User: The target is a lipoprotein SmpA/OmlA domain-containing protein from Bacteroidales.

Target sequence: MKKIFFAFLVAFTLAACGPVYNTQLKQVELGMTQREIVSLMGDKYSVVDQRSNGDQTLEYVDKFKNHWYFVFVNGQLNKWYKETEK

Starting binder sequence: SSEEEEEESLSEEEIVERARKLIENGEYFSEEDIRLIFIIARRVRRSKSLAERVLELFEEIVPDEDLSAELQSLKYTIENWLDRVEEAEAAQ

Folding the sequences together gives this model.
């Protein structure tokens, strides 16, 4: 009851290296809907801001520790940017 | 639709001049400025030369590290579109 647990732990740590979004980011445009962004960037995001009027900010973290924020206003992508962890 | 009417009323020269003022203004953007950014982003897709002119303003006026998130997003939108156009032209 020992070898399978270690293999799972190693696989989990390697999978935690995270995604690379370079190709996807080249397709992002102002005015895209949230659904379009999730279709492009995938479903591994966090909602880091949610306003009562429905405006949202999604966060994606890539393997380089860049935090990519996608800010939606009136259902349309208003801006996106990265912040790098220190 | 009023945004579409405003968009159609602006000449390419007005688009370039409006973009220049946005880039020079830095990081403070009113709601009207945000609408103008969206208008510029759509209008540059009608003309490769207009897209190139607006992108040149970014290079002329402000280093990338000083761009606000709104202007960086506009710049990325233009760059991404131009890259796609150039790739399509190269494939002909």
């Amino acid at each position: 009851m020992k070898k399978i647990f270690f293999a799972f732990l190693v696989a989990f740590t390697l999978a935690a290296c995270g995604p690379v979004y370079n190709t996807q980011l080249k397709q992002v445009e102002l005015g895209m809907t949230q659904r379009e962004i999730v279709s492009l960037m995938g479903d591994k995001y966090s909602v880091v801001d949610q306003r009562s009027n429905g405006d949202q900010t999604l966060e994606y973290v890539d393997k380089f520790k860049n935090h990519w924020y996608f800010v939606f206003v009136n259902g349309q992508l208003n801006k996106w940017y990265k912040e790098t962890e220190k | 639709s009023s945004e579409e009417e405003e968009e159609e009323s602006l000449s390419e020269e007005e688009i370039v001049e409006r973009a220049r003022k946005l880039i020079e203004n830095g990081e403070y953007f009113s709601e009207e400025d945000i609408r103008l950014i969206f208008i510029i982003a759509r209008r540059v897709r009608r003309s490769k030369s207009l897209a190139e002119r607006v992108l040149e303003l970014f290079e002329e006026i402000v280093p990338d590290e000083d761009l606000s998130a709104e202007l960086q997003s506009l710049k990325y939108t233009i760059e991404n579109w131009l890259d796609r156009v150039e790739e399509a032209e190269a494939a002909q």

Advisor: Each effect reflects how a model rates a predicted interface, so structures and outcomes alike are computed, not measured.

User: What does Pro63→Ser in the binder do?

Advisor: Predicted binding is stronger, and this variant becomes the current lead. Position 63 lies in a binder loop, where neither proline nor serine keeps a steady contact with the target, so the contacts don't explain the gain.

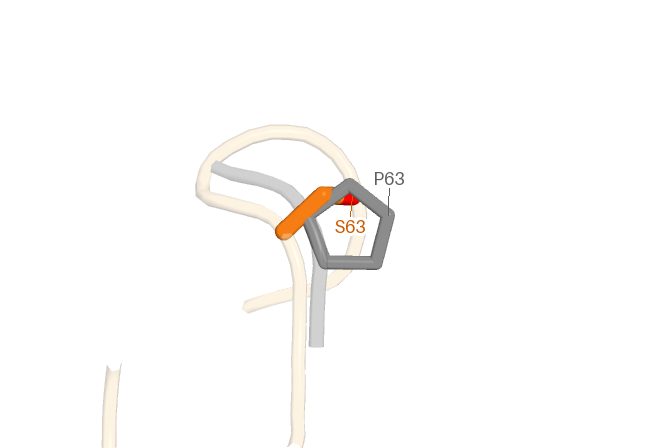
Pro63→Ser, with the old side chain gray and the new one orange; target residues, blue in close-ups, are too distant to appear here. Here and below, any dashes link polar atoms that lie close in one sampled model; only those that persist from model to model count as bonds in the text.

User: What about Ala69→Arg?

Advisor: Predicted binding is much weaker, so the edit is dropped. Alanine, in binder helix 5, rests against target Lys79 and Tyr81. Arginine keeps the Tyr81 contact, adds a hydrogen bond to it and forms a salt bridge with target Glu83. However, the Lys79 contact goes, and binder Leu74 loses target Leu30. The new polar bonds apparently cannot replace that packing.

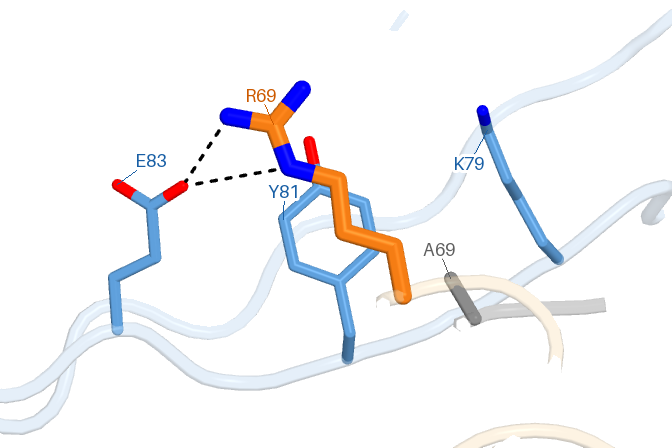
Ala69→Arg beside target Lys79, Tyr81 and Glu83.

User: And Ala69→Met together with Ser73→Leu?

Advisor: The pair is predicted to be very damaging, and the model cannot place this binder reliably. In the current lead, Ser73 of helix 5 nestles among target Leu30, Lys79 and Trp80 and hydrogen-bonds to the Trp80 backbone. Leucine is bulkier and lacks the hydroxyl, though either edit could be responsible.

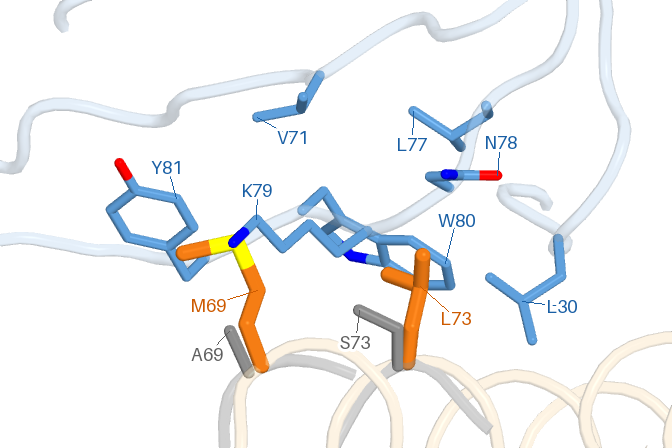
Ser73→Leu and Ala69→Met laid onto the earlier design's pose, near target Leu30, Lys79, Trp80 and Tyr81.

User: How do Thr77→Gln and Asn80→Arg fare together?

Advisor: This variant underperforms badly in silico, with no dependable bound arrangement. Both original helix 5 residues hydrogen-bond to the target's backbone: Thr77 at target Leu30, and Asn80 at target Leu25, Lys26 and Val28. Such bonds need precise spacing, which longer side chains may upset, but the two effects cannot be separated.

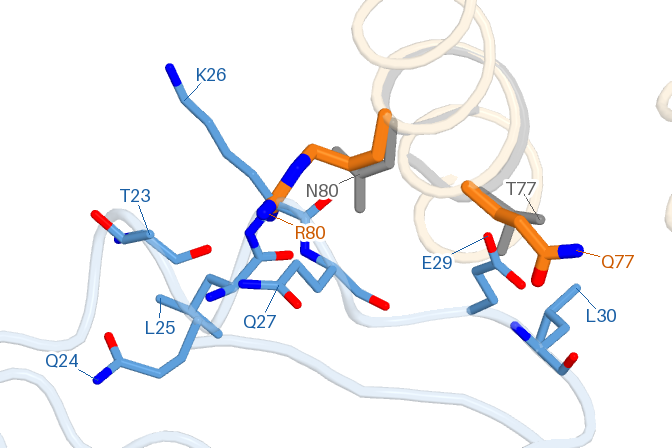
Asn80→Arg and Thr77→Gln overlaid on the earlier design's pose, near target Leu25, Lys26, Glu29 and Leu30.

User: What happens with Tyr76→Leu?

Advisor: Predicted binding is reduced, so tyrosine stays. Either side chain reaches from helix 5 to target Trp80, but a flat ring probably covers the tryptophan better. Contacts also shift elsewhere: binder Gln72 gains target Tyr81 and Lys82, while target Leu30 gains binder Phe38 but loses Ser73 and Leu74.

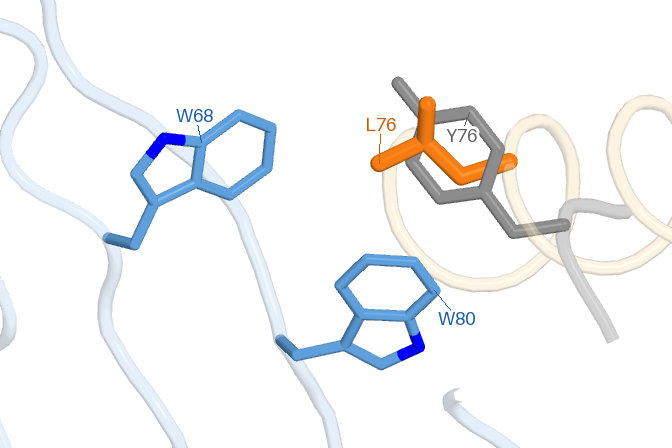
Tyr76→Leu with target Trp68 and Trp80.

User: What about Phe38→Trp with Ser73→Ala?

Advisor: Predicted binding is far weaker, and the binder's placement becomes uncertain. Phe38, in binder helix 3, lies against target Gly31, Gln76 and Asn78. Tryptophan may be too large there, and alanine removes the serine hydroxyl that bonds to the target's backbone. Either or both could matter.

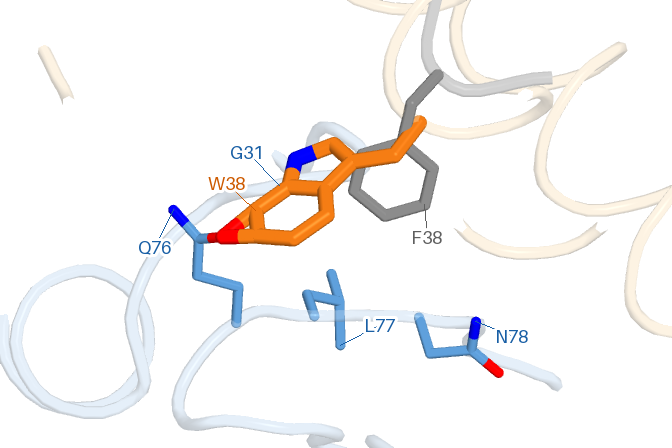
Phe38→Trp near target Gly31, Gln76, Leu77 and Asn78.

User: And Tyr76→Phe plus Arg84→Ser?

Advisor: Together they are predicted to be highly damaging, leaving no trustworthy model of the complex. Phenylalanine keeps the ring that meets target Trp80 but lacks the hydroxyl. Serine gives up the reach and charge of Arg84, which extends from helix 5 to form a salt bridge with target Glu29 and a hydrogen bond to the backbone of target Lys26. This variant isolates neither loss.

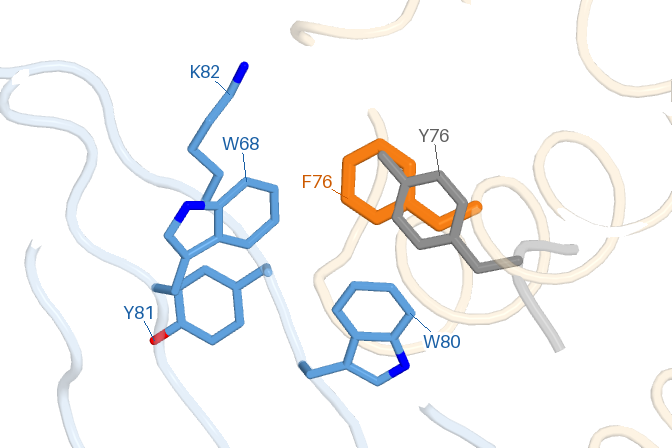
Tyr76→Phe among target Trp68, Trp80, Tyr81 and Lys82.

User: What does Arg84→Gly do alone?

Advisor: Predicted binding is sharply reduced, again without a reliable placement. Glycine has no side chain to reach target Glu29 or Lys26, and its flexibility may also loosen the helix. The current lead keeps Arg84.

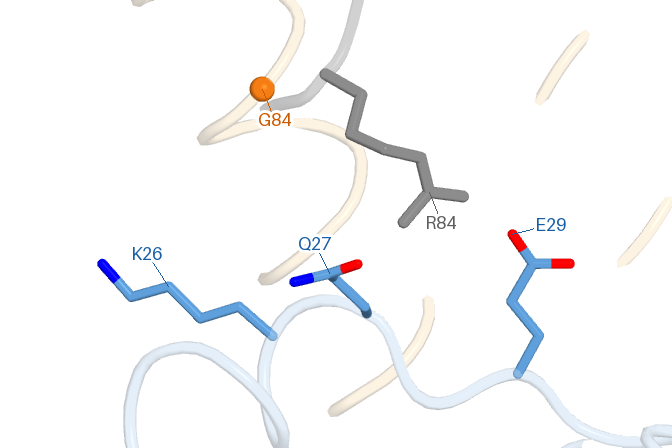
Arg84→Gly opposite target Lys26, Gln27 and Glu29.

User: How about Arg45→Lys with Ala69→Trp?

Advisor: This variant outperforms the current lead in silico, so both edits are carried forward alongside Ser63. Lysine, in helix 3, preserves arginine's salt bridge with target Glu29. Tryptophan touches target Lys79 and Tyr81 as alanine does, and its broad ring plausibly buries more surface. Neither edit can take the credit alone, however.

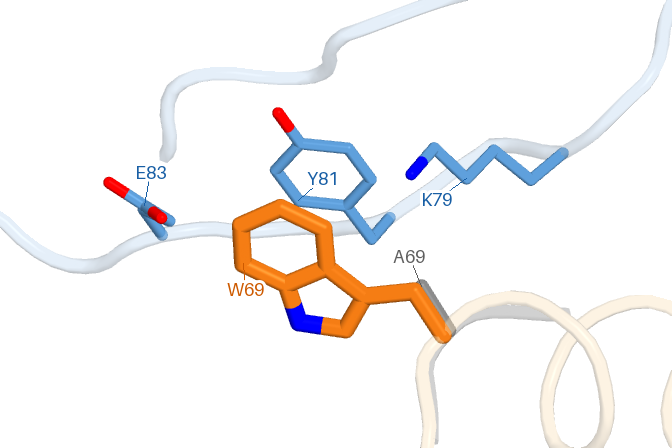
Ala69→Trp beside target Lys79, Tyr81 and Glu83.

User: From there, what does Ser73→Gly do?

Advisor: Predicted binding is weaker, and serine is retained. Glycine hydrogen-bonds to target Trp80 through its own backbone, but serine's packing against target Leu30, Lys79 and Trp80 disappears. Binder Trp69 also loses target Lys79, although binder Gln72 gains target Tyr81. A small side chain seems to fill this spot better than none.

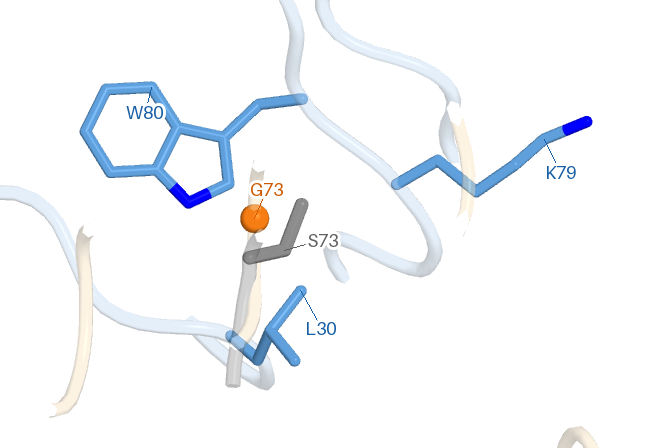
Ser73→Gly with target Leu30, Lys79 and Trp80.

User: And Trp69→Arg?

Advisor: It underperforms by a wide margin in silico. Arginine again bonds to target Tyr81 and Glu83 while giving up target Lys79. Among other shifts, binder Ser73 and Leu74 lose target Leu30. Having fallen behind both alanine and tryptophan, arginine may be ill suited to sit beside the like-charged Lys79.

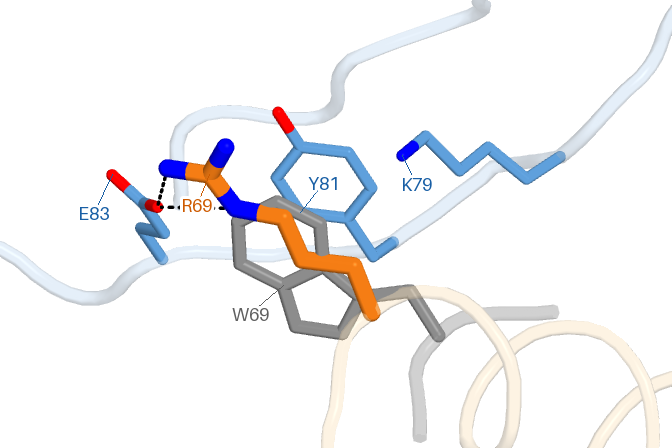
Trp69→Arg near target Lys79, Tyr81 and Glu83.

User: What comes of Ala41→Gly with Tyr76→Phe?

Advisor: Predicted binding is greatly reduced. The methyl group of Ala41, in helix 3, touches target Leu30, and glycine loses that contact. Phenylalanine still meets target Trp80, but binder Phe38, Ser73 and Thr77 lose their packing against target Gln76, Leu30 and Glu29, respectively. Poorer cover for Leu30 is a plausible cause, though the missing tyrosine hydroxyl may contribute.

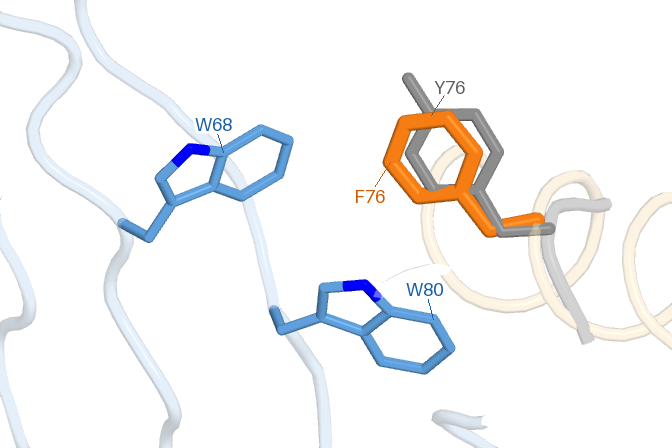
Tyr76→Phe alongside target Trp68 and Trp80.

User: How does Phe38→Arg fare?

Advisor: It is predicted to be severely damaging. The ring's contacts with target Gly31, Gln76 and Asn78 dwindle to a glancing touch on Gln76. A flexible, charged side chain probably favors water over lying against this patch.

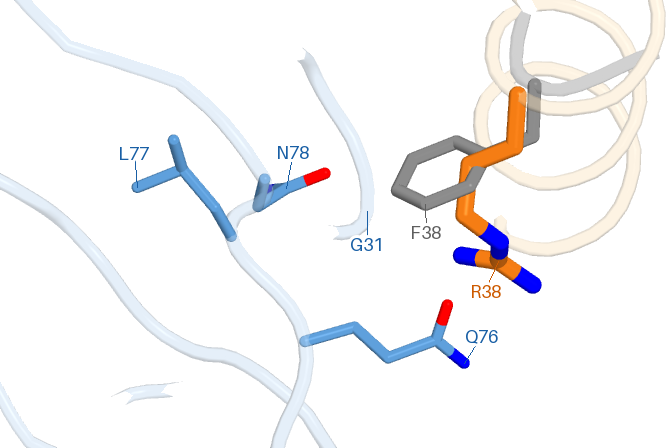
Phe38→Arg with target Gly31, Gln76, Leu77 and Asn78.

User: What about Leu74→Val?

Advisor: Predicted binding is much weaker. Leucine reaches from helix 5 to target Leu30, whereas valine makes no lasting target contact. Binder Ser73 also loses Leu30, although binder Phe38 picks it up. Valine is hydrophobic too, but it appears too short, and its branching near the backbone suits a helix less well.

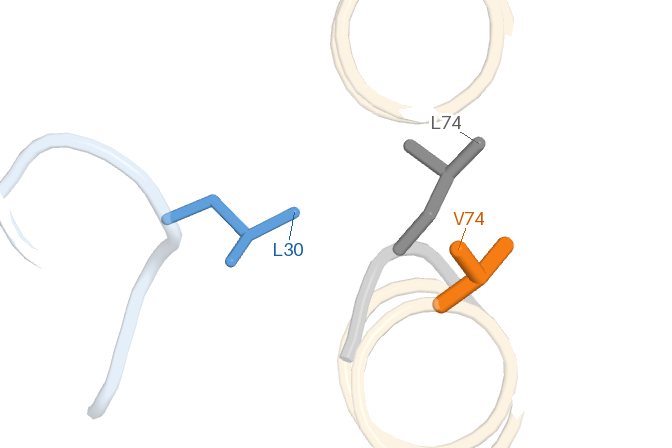
Leu74→Val facing target Leu30.

User: And Ala41→Gly combined with Tyr76→Val?

Advisor: The combination underperforms heavily in silico, and no bound position emerges with confidence. It removes both the methyl against target Leu30 and the ring against target Trp80. Thinning two hydrophobic contacts at once may explain the result, but each edit's share is unknown.

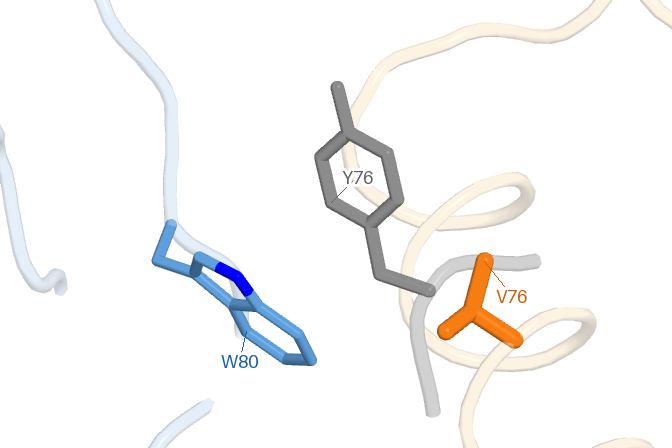
Tyr76→Val next to target Trp80.

User: What is the effect of Ile37→Val?

Advisor: Predicted binding is far weaker. Both side chains, in helix 3, only graze target Leu30, so direct contacts explain little. The effect may be indirect: binder Leu74 loses target Leu30, binder Thr77 loses target Glu29, and binder Phe38 trades target Gln76 for Leu30. Isoleucine may help hold those neighbors in position.

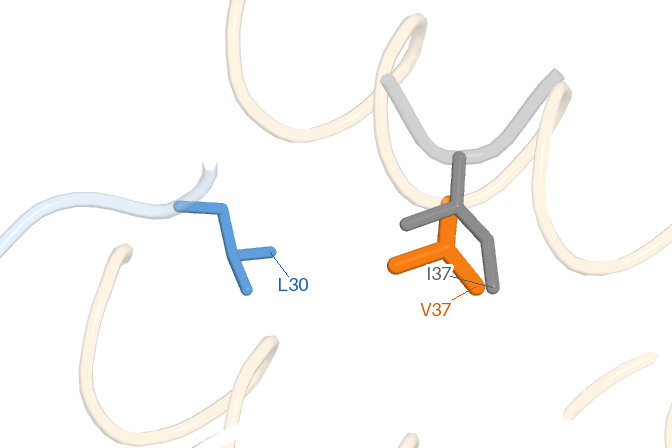
Ile37→Val near target Leu30.

User: How about Lys45→Asn?

Advisor: This edit is predicted to be very damaging, so lysine stays. Its salt bridge with target Glu29 gives way to a marginal contact from the shorter, neutral asparagine. Since arginine and lysine both form the bridge, length and positive charge are probably what count.

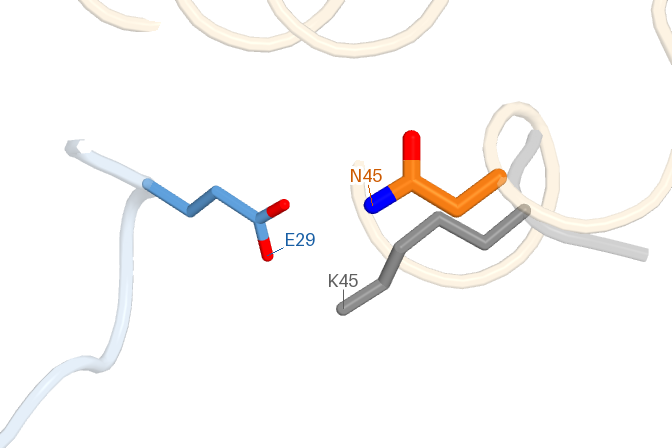
Lys45→Asn opposite target Glu29.

User: What does Phe38→Leu do?

Advisor: Predicted binding is improved, making this variant the current lead. Leucine exchanges the ring's contacts with target Gly31, Gln76 and Asn78 for packing against target Leu30, joining binder Ala41, Ser73 and Leu74 around it. Enclosing that hydrophobic side chain is likely worth more than touching a more polar patch.

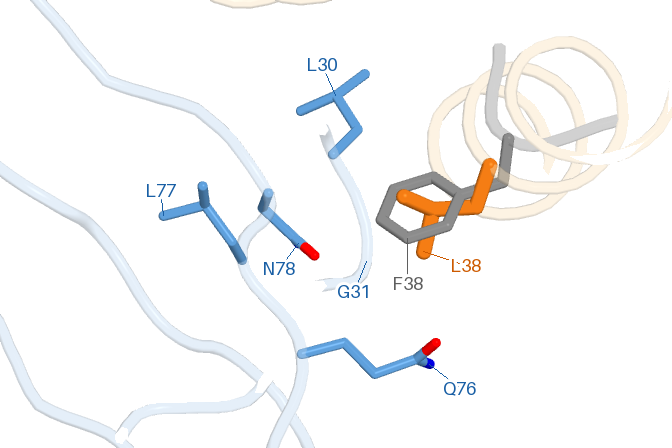
Phe38→Leu with target Leu30, Gly31, Gln76, Leu77 and Asn78.

User: Which design is best overall, and what does this target want from a binder?

Advisor: The best is the current lead, carrying Phe38→Leu, Arg45→Lys, Pro63→Ser and Ala69→Trp. Its predicted binding is far stronger than the starting design's, and its interface is modelled with confidence.

Final binder sequence: SSEEEEEESLSEEEIVERARKLIENGEYFSEEDIRLILIIARRVKRSKSLAERVLELFEEIVSDEDLSWELQSLKYTIENWLDRVEEAEAAQ

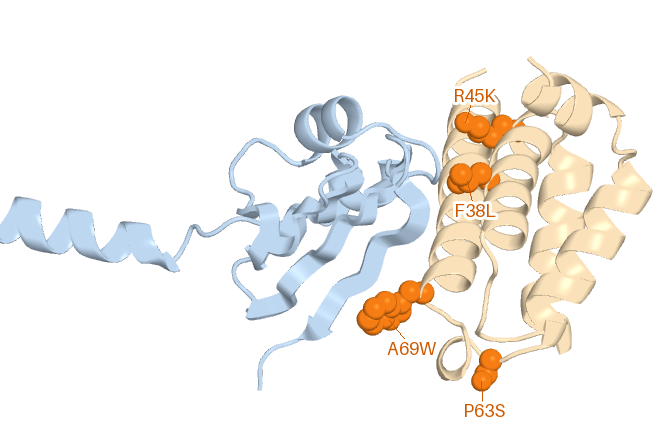
The whole final complex, with the target pale blue, the binder pale orange and side chains that differ from the start as orange spheres.

The predictions favor a close hydrophobic fit around target Leu30, supplied by binder Leu38, Ala41 and Leu74, with Ile37 retained nearby. Along the target strand from Lys79 to Tyr81, they favor a small, hydrogen-bonding serine at binder position 73 and tyrosine at 76. The best design also lays Trp69 against that strand and pairs its Glu70 with target Lys79, though Trp69 arrives only in a double edit and Glu70 is never varied.

Around target Glu29, the predictions favor long, positive side chains at binder positions 45 and 84. The short, polar binder residues Thr77 and Asn80 bond to the adjacent target backbone and appear worth keeping, although they are only changed together. Away from the interface, serine is preferred to proline at binder position 63.

The changes to avoid, by these predictions, are arginine at binder position 38 or 69, valine at 37 or 74, leucine at 76, glycine at 73 or 84, and asparagine at 45. Added polar bonds do not appear to make up for lost packing against target Leu30 and Lys79.